# Side-chain swaps in a minibinder against a bacterial ADP-ribosyl cyclase

The target was a bacterial ADP-ribosyl cyclase/cyclic ADP-ribose hydrolase.

Target sequence: MSVEQYQRTVNSLDKEIAELEKKKAAADKKAADESKKAESVSISKNASATTIKSKLNEIDRHNKASNKAATESTEFGKKIADKRAKRNDAYLKLQKEQQKEQKAQQKVMDNIKKEYENRIAELEKQSIPSAITYNPTTDDVNSIEQYDVFISHAWEDKEDFVDELYNALTALGIKVWYDTSKIKWGDSMRKKIDEGLKKSKFGIIVLSPNYIAENKYWTKIELDGLFQLESINGKTILPIWHHLTKKEVTEYSPIIASKLAMTTATMTAEDIAKEMLELIPKVSG

Starting binder sequence: SEEALVRAVDIFADALINSPGYELLSQDEEDEEDDDEETREIKRRIRRIYFRVKKVLPRILHRLVDSENDAVRERALAIAARLLTPLNQ

The two are predicted to dock like this:
Amino acid sequence: MSVEQYQRTVNSLDKEIAELEKKKAAADKKAADESKKAESVSISKNASATTIKSKLNEIDRHNKASNKAATESTEFGKKIADKRAKRNDAYLKLQKEQQKEQKAQQKVMDNIKKEYENRIAELEKQSIPSAITYNPTTDDVNSIEQYDVFISHAWEDKEDFVDELYNALTALGIKVWYDTSKIKWGDSMRKKIDEGLKKSKFGIIVLSPNYIAENKYWTKIELDGLFQLESINGKTILPIWHHLTKKEVTEYSPIIASKLAMTTATMTAEDIAKEMLELIPKVSG
Amino acid sequence: SEEALVRAVDIFADALINSPGYELLSQDEEDEEDDDEETREIKRRIRRIYFRVKKVLPRILHRLVDSENDAVRERALAIAARLLTPLNQ
Repeated sequence: MSVEQYQRTVNSLDKEIAELEKKKAAADKKAADESKKAESVSISKNASATTIKSKLNEIDRHNKASNKAATESTEFGKKIADKRAKRNDAYLKLQKEQQKEQKAQQKVMDNIKKEYENRIAELEKQSIPSAITYNPTTDDVNSIEQYDVFISHAWEDKEDFVDELYNALTALGIKVWYDTSKIKWGDSMRKKIDEGLKKSKFGIIVLSPNYIAENKYWTKIELDGLFQLESINGKTILPIWHHLTKKEVTEYSPIIASKLAMTTATMTAEDIAKEMLELIPKVSG
Repeated sequence: SEEALVRAVDIFADALINSPGYELLSQDEEDEEDDDEETREIKRRIRRIYFRVKKVLPRILHRLVDSENDAVRERALAIAARLLTPLNQ
């Protein structure tokens, strides 16, 4: 069973539990309301035998209705407990399946890396320069890697998150490059990332609905390839999920969803910056 | 039997109504704001017992007031009248 199938099972059970909780709450309210009606029944002093019998019957009707509602509430509670147990089991299976997919993807990436290294070694035997990786010469170093980190982002995410991330990283002493200009029609995200990698040792991609929309006309093969190959280029590129759920990322690209990523849903820009500090090799030491 | 049951209910209702704390249930909520904690705990216990009695005994009496035994029926009606009449009439 796939990660998606287990996630659907968990979501379905959560929905069913919520509906049962509503029904249980309604039954509890009904039980309390009927009990209160029974408690409020009274007679005047010197009431006739007929009146007393009528009021006792009224109390009995309300108490029976209260007891029936209480029994229904208990039955809903049992169903909720059963569904929570099934939900927890499905959740554990979801976690195990996610780990299996992560390991399977890592094995695939290792094999691609080995094949890529073999192709570079064959090209070097033929005295053909490697066209896949640019390694700056000593003459190039003075002006190429001036920054520790570049940030690739959609222009629309600048004010709500990226400026804050930039400030948090800078406050920790990290030299950050990012393009503050609006992306023009015809601009390639890959070209901007390649430019950032020329200037920086480490890359951050703020993956958001806006980022996906700016790259709507790219094949997801190109973006998946970037994330699959980031370790082969000798530089690390990490996604940050911004305004995206795991489900939305998985629907867009299972490969990207399998990568370790920080998310703005649970982390502030300061939290993210602290984690990045631990990942970035010291340049200014 | 119904005769034993109505006698048991009668004895229990009398014990409740004649209990030393029973009249505390008739006090206004405003007077309760000045109560110390011991008094509040006593009132809570008595209210709990009273709710049980007022919830359980009417169900039993509902059956007994339709008894074919005249003595059971009349006694059940008398008990019901005492229990259903408001405390502050």

All structures and effects on binding were predicted by computation, and none was measured.

## S26W and R59L

The first candidate combined S26W in helix 2 with R59L in helix 3 and was predicted to strengthen binding greatly. Binder Ser26 had lacked a steady partner, whereas Trp26 rested against target Ser42. Binder Arg59 had only grazed target Asp60, while Leu59 lay against target Asn63. Both new side chains may have buried more surface, though their contributions could not be separated. Both swaps were carried forward.

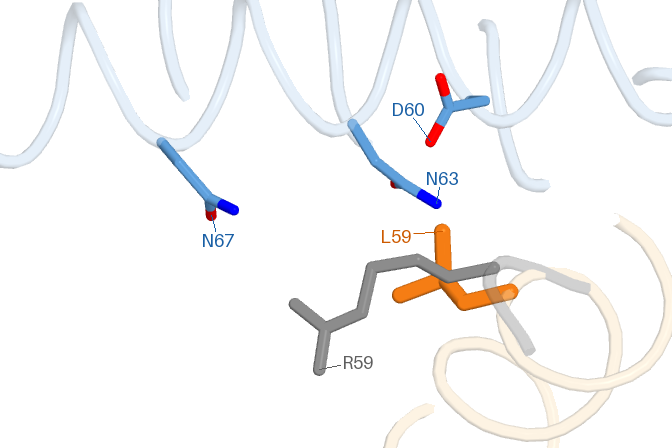
R59L beside target Asp60, Asn63 and Asn67, with the old side chain gray, the new one orange and target residues blue. Each close-up shows one of several predicted models, with close polar atoms joined by dashes; a bond that most other predictions lack is treated as absent in the text.

## K55T, P58F and H62L

Predicted affinity was higher with K55T, P58F and H62L added to helix 3. Binder Phe58 kept the proline's contact with target Ile59 and also reached Leu56, plausibly covering more nonpolar surface. Binder Leu62 still met target Leu56, Asn57 and Asp60 but lost the histidine's hydrogen bond to Asn57, and binder Thr55 largely withdrew from target Asn63. Elsewhere, binder Leu84 traded target Leu56 and Ile59 for Val41. This became the best design so far.

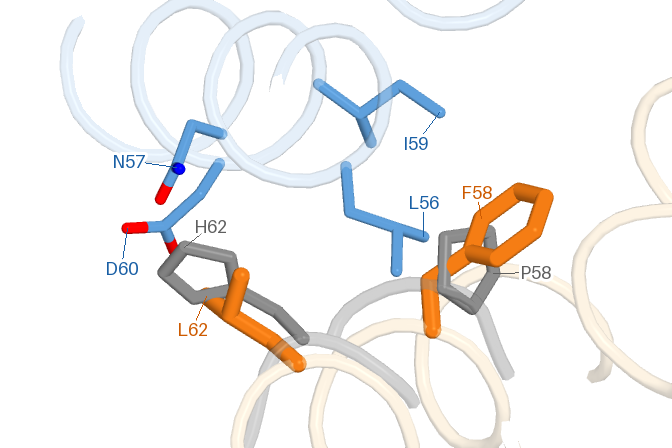
H62L and P58F with target Leu56, Asn57, Ile59 and Asp60.

## L62V, L77T and L84R

The candidate carrying L62V, L77T and L84R was far inferior by the score and was dropped. It could not be placed reliably on the target. In helix 4, binder Leu77 had covered target Ala49 and Ile52, while binder Leu84 had nestled against target Val41 and Ile43, sharing a backbone hydrogen bond with the latter. Polar or charged replacements probably suited these nonpolar patches poorly.

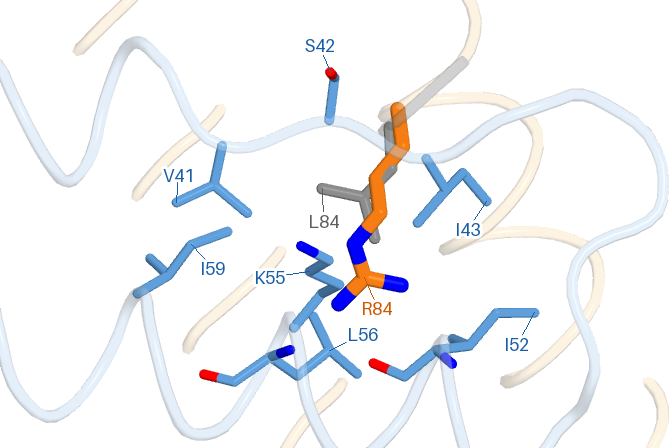
L84R laid onto the earlier design's pose, near target Val41, Ile43 and Lys55.

## E29D, L62R and L77D

Together, E29D, L62R and L77D were predicted to be severely damaging and were not kept. No dependable binding arrangement emerged. Binder Glu29, in a loop, had only brushed target Lys36, so the lost leucines were likelier causes. Burying an aspartate against target Ala49 and Ile52 would strip water from its charge without supplying a partner.

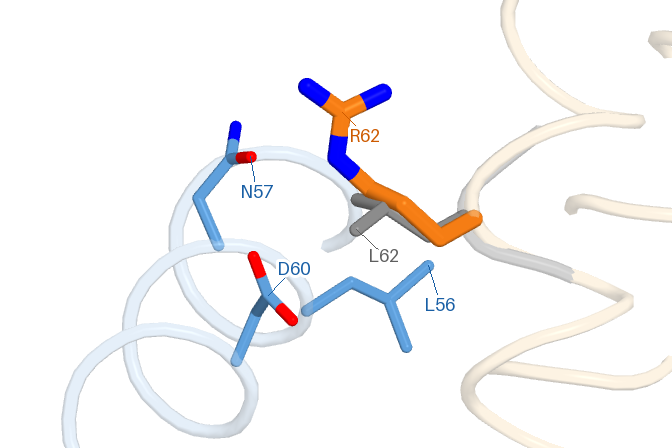
L62R laid onto the earlier design's pose, with target Leu56, Asn57 and Asp60.

## F58L and L62H

F58L and L62H were expected to help, giving a new best design so far. Binder Leu58 retained target Leu56 but gave up Ile59. The restored binder His62 met target Leu56, Asn57 and Asp60, as the leucine had, without recovering its earlier hydrogen bond. Binder Leu59 also settled against target Asp60 and Asn63. Histidine may have suited this partly polar patch, or the smaller residue at 58 may have let the helix seat better.

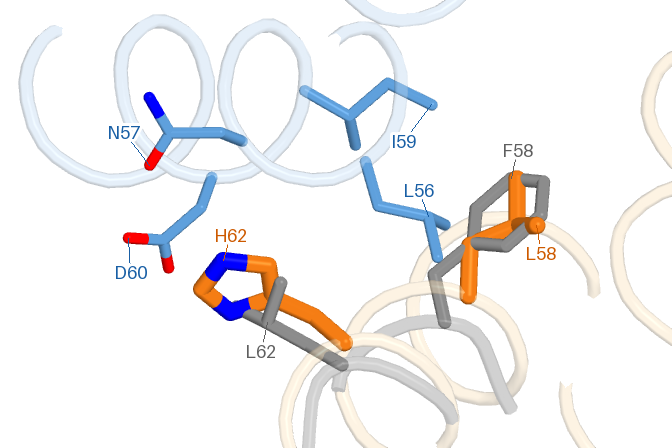
L62H and F58L with target Leu56, Asn57, Ile59 and Asp60.

## L84R and T85Q

With L84R and T85Q, predicted affinity was much lower, and neither swap was retained. The binder's position became uncertain. Previously its Leu84 had engaged target Val41 and Ile43, and its loop residue Thr85 had touched target Lys45. The result again suggested that arginine was a poor match for the nonpolar side chains of this target loop, although T85Q may have contributed.

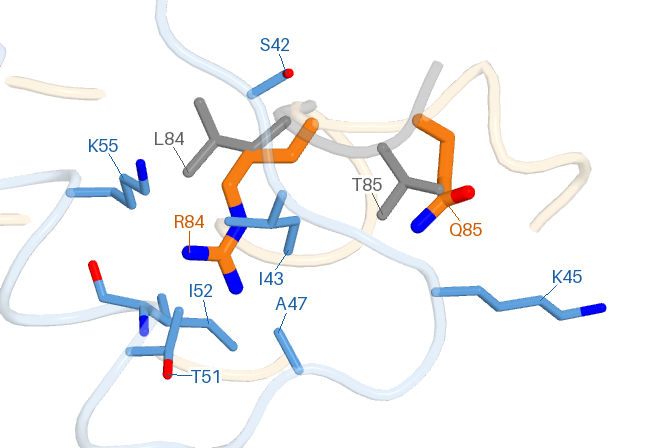
L84R and T85Q laid onto the earlier design's pose, near target Ser42, Ile43 and Lys45.

## L59S and A80M

The pair L59S and A80M was predicted to weaken binding sharply and was set aside. Modelling gave no trustworthy complex. Binder Ala80 in helix 4 had sat directly against target Leu56, where methionine may have been too bulky. Serine at binder position 59 would also offer less surface to target Asp60 and Asn63.

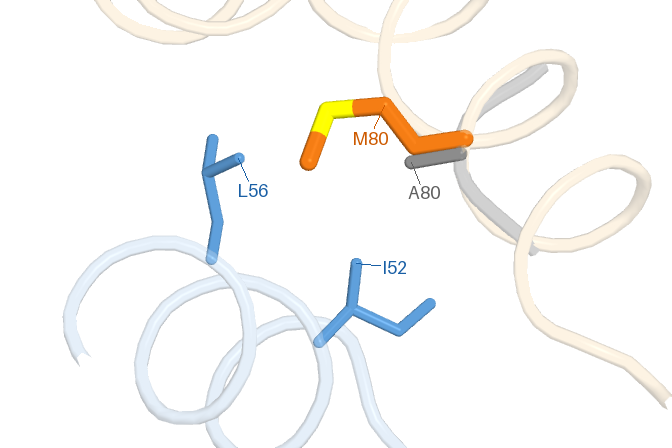
A80M with target Ile52 and Leu56.

## F51R, H62R and L77A

F51R, H62R and L77A were expected to hurt substantially, leaving the best design so far unchanged. Binder Arg51 formed a salt bridge with target Glu39, which the phenylalanine had leaned on. Binder Arg62 gained a salt bridge to target Asp60 and a hydrogen bond to Asn57, but approached the like charge of target Lys64. Binder Ala77 lost target Ala49 and scarcely reached Ile52, and binder Leu59 lost its partners. The new salt bridges apparently did not make up for the repulsion and lost packing.

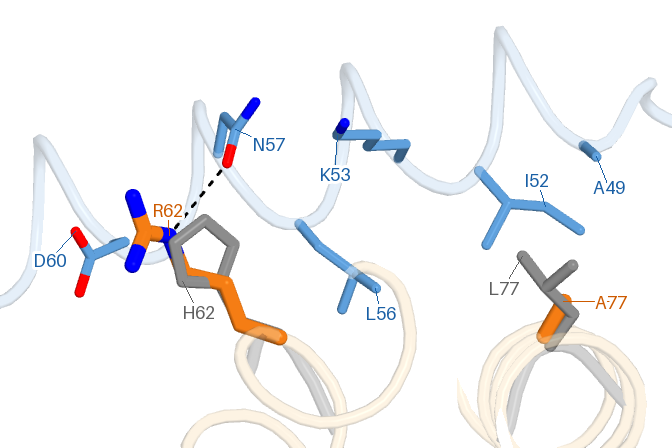
H62R and L77A with target Ala49, Ile52, Asn57 and Asp60.

## W26T, T55Y and L61I

By the score, the candidate with W26T, T55Y and L61I was far inferior, and it was discarded. Binder Thr26 lost the tryptophan's contact with target Ser42, while binder Tyr55 extended to target Ile59 and Asn63. Binder Ile61, like the leucine before it, only skimmed target Leu56. Binder Leu59 and Ala80 also lost their packing. The missing tryptophan, a shift caused by the tyrosine, or both could have been responsible.

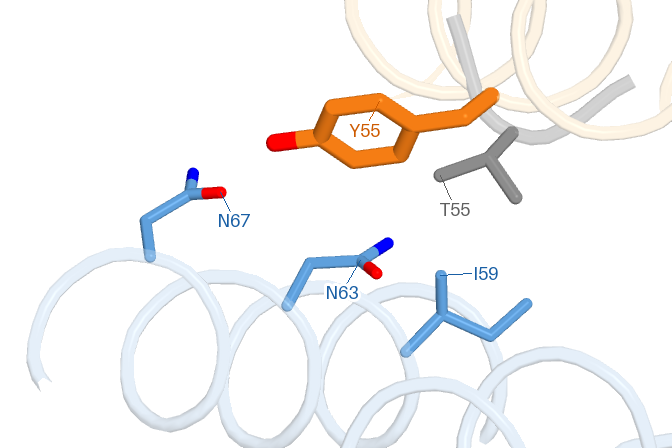
T55Y with target Ile59, Asn63 and Asn67.

## F51L and L77Y

F51L and L77Y were predicted to be tolerated, with essentially no change, so the best design so far stood. Binder Leu51 preserved the contact with target Glu39. Binder Tyr77 still covered target Ala49 and Ile52 and added Lys53, while binder Leu59 gained target Ile59. Both swapped positions seemed to accept another sizeable, largely nonpolar side chain, though the extra contacts brought no net benefit.

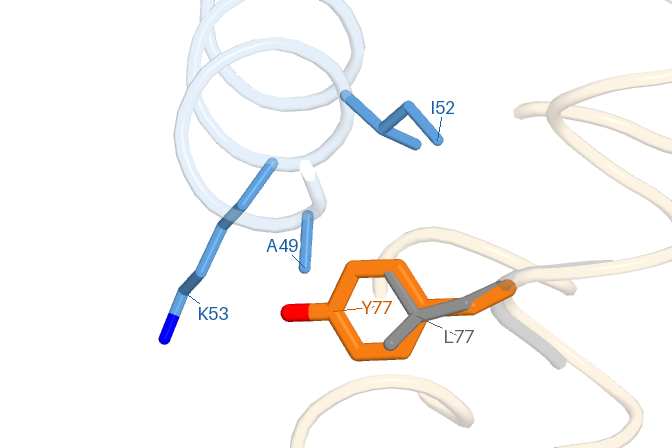
L77Y with target Ala49, Ile52 and Lys53.

## W26L and L84G

Combining W26L with L84G was predicted to be highly damaging, and the swaps went no further. The candidate had no well-defined position on the target. Glycine removed the side chain that had met target Val41 and Ile43, and its flexibility may have loosened the backbone hydrogen bond there. Binder Leu26 may also have been too short to reach target Ser42.

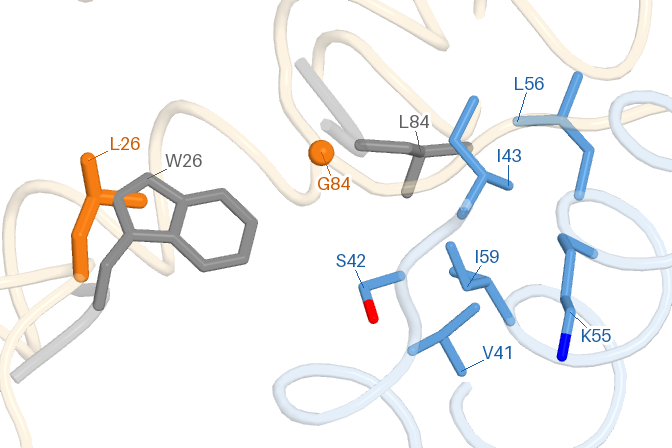
L84G and W26L laid onto the earlier design's pose, near target Val41, Ser42 and Ile43.

## L58R and V65R

Predicted affinity was far lower after L58R and V65R, which were rejected. The modelled complex was too uncertain to interpret. Binder Leu58 and Val65 had both contacted target Leu56, with the valine also meeting target Lys53. Arginines would likely crowd this nonpolar contact and bring positive charge near the lysine.

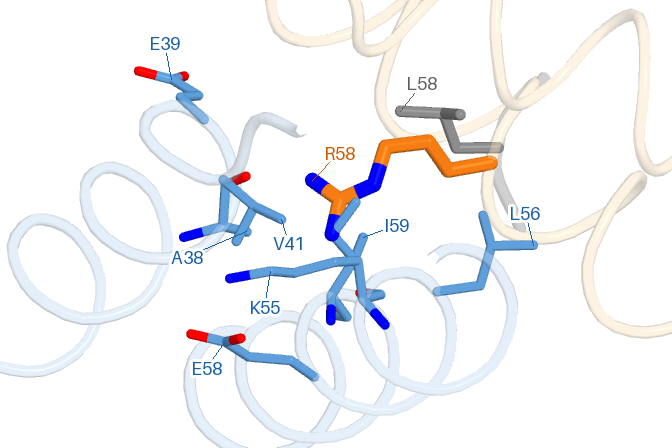
L58R laid onto the earlier design's pose, near target Lys55, Leu56 and Ile59.

## T55Y and L77Y

T55Y with L77Y was predicted to weaken binding and was not adopted. Binder Tyr55 reached target Ala38, Ile59 and Asn63 and hydrogen-bonded to the asparagine, which the threonine had hardly touched. Binder Tyr77 again added target Lys53, while binder Leu59 lost target Asp60. Because L77Y had been tolerated alongside F51L, T55Y was the likelier cause, but the mostly richer contacts did not explain the decline.

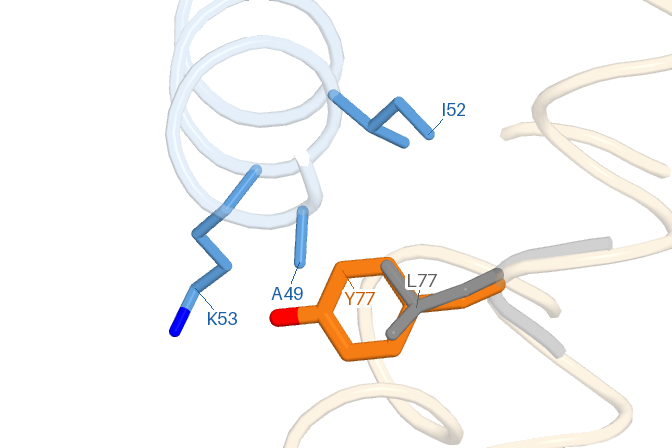
L77Y beside target Ala49, Ile52 and Lys53.

## F51R, L77T and L84F

The swaps F51R, L77T and L84F were expected to hurt greatly, and none was kept. Binder Arg51 stayed against target Glu39 without a salt bridge, and binder Thr77 still met target Ala49 and Ile52. Binder Phe84 added target Lys55, Leu56 and Ile59 but lost the backbone hydrogen bond to Ile43. Binder Val65, Pro86 and Gln89 lost target Lys53, Ser42 and Lys45, respectively. The larger ring may have displaced the target loop, although its effect was not isolated.

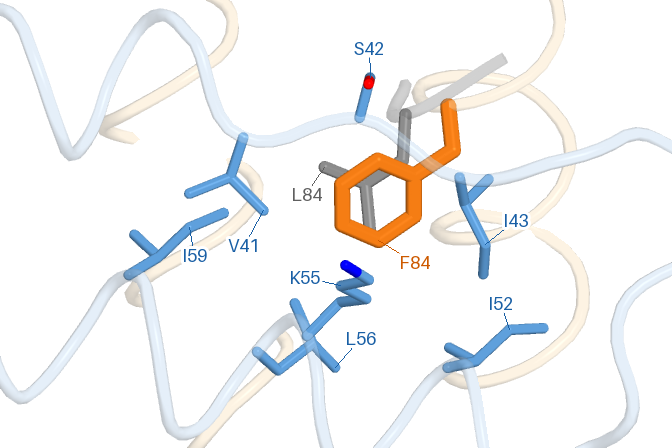
L84F with target Val41, Ile43, Lys55, Leu56 and Ile59.

## L84K and Q89E

L84K and Q89E gave a much lower predicted affinity and were not carried forward. No reliable placement was found. Lysine put a charge where binder Leu84 had met target Val41 and Ile43, a probable mismatch. Glutamate also lacked the side-chain donor with which binder Gln89 may have made its hydrogen bond to the backbone of target Lys45.

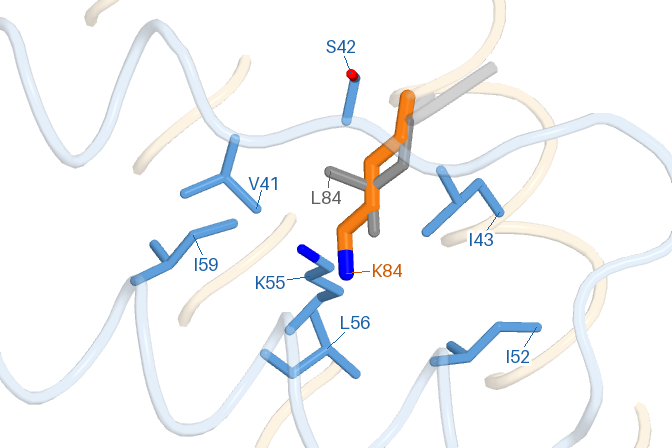
L84K laid onto the earlier design's pose, near target Val41, Ile43 and Lys55.

## S26W, K55T, P58L and R59L combined

The best design overall was the fifth candidate, which differed from the start by S26W, K55T, P58L and R59L. It was far superior to the start by the score, and its interface was predicted with confidence.

Final binder sequence: SEEALVRAVDIFADALINSPGYELLWQDEEDEEDDDEETREIKRRIRRIYFRVKTVLLLILHRLVDSENDAVRERALAIAARLLTPLNQ

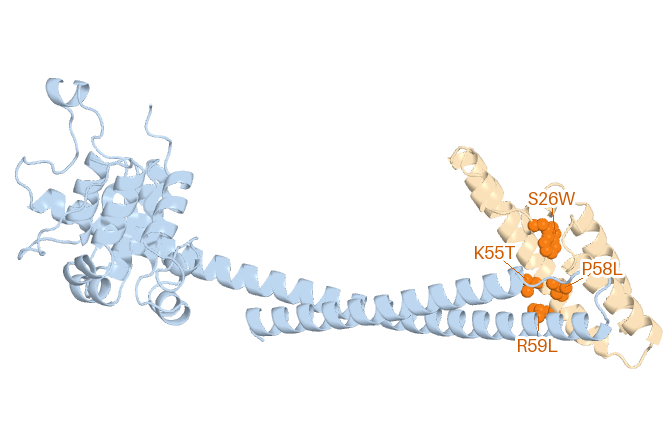
The whole final complex, with the target pale blue, the binder pale orange and side chains that differ from the start as orange spheres.

## What the predictions favored

The predictions favored nonpolar coverage of the target helix. Binder Leu58, Val65 and a small Ala80 surrounded target Leu56, and leucine or tyrosine at binder position 77 covered target Ala49 and Ile52. Along the more polar stretch, binder Leu59 met target Asp60 and Asn63, binder His62 spanned target Leu56, Asn57 and Asp60, and binder Asp66, never varied, formed a salt bridge with target Lys53. Phenylalanine or leucine served at binder position 51, against target Glu39.

At the target loop, the favored arrangement placed binder Leu84 against target Val41 and Ile43 with its backbone hydrogen bond intact. Binder Trp26 and Pro86 lay against target Ser42, and binder Thr85 and Gln89 engaged target Lys45.

Although swaps were only assessed in groups, the predictions argued against replacing binder Leu84 or shrinking Trp26. They also disfavored small or charged residues at binder position 77, serine at 59, bulky residues at 55 or 80, and arginine at 51, 58, 62 or 65. Added contacts and salt bridges were not predicted to be advantageous when existing packing or the hold on the target loop was lost.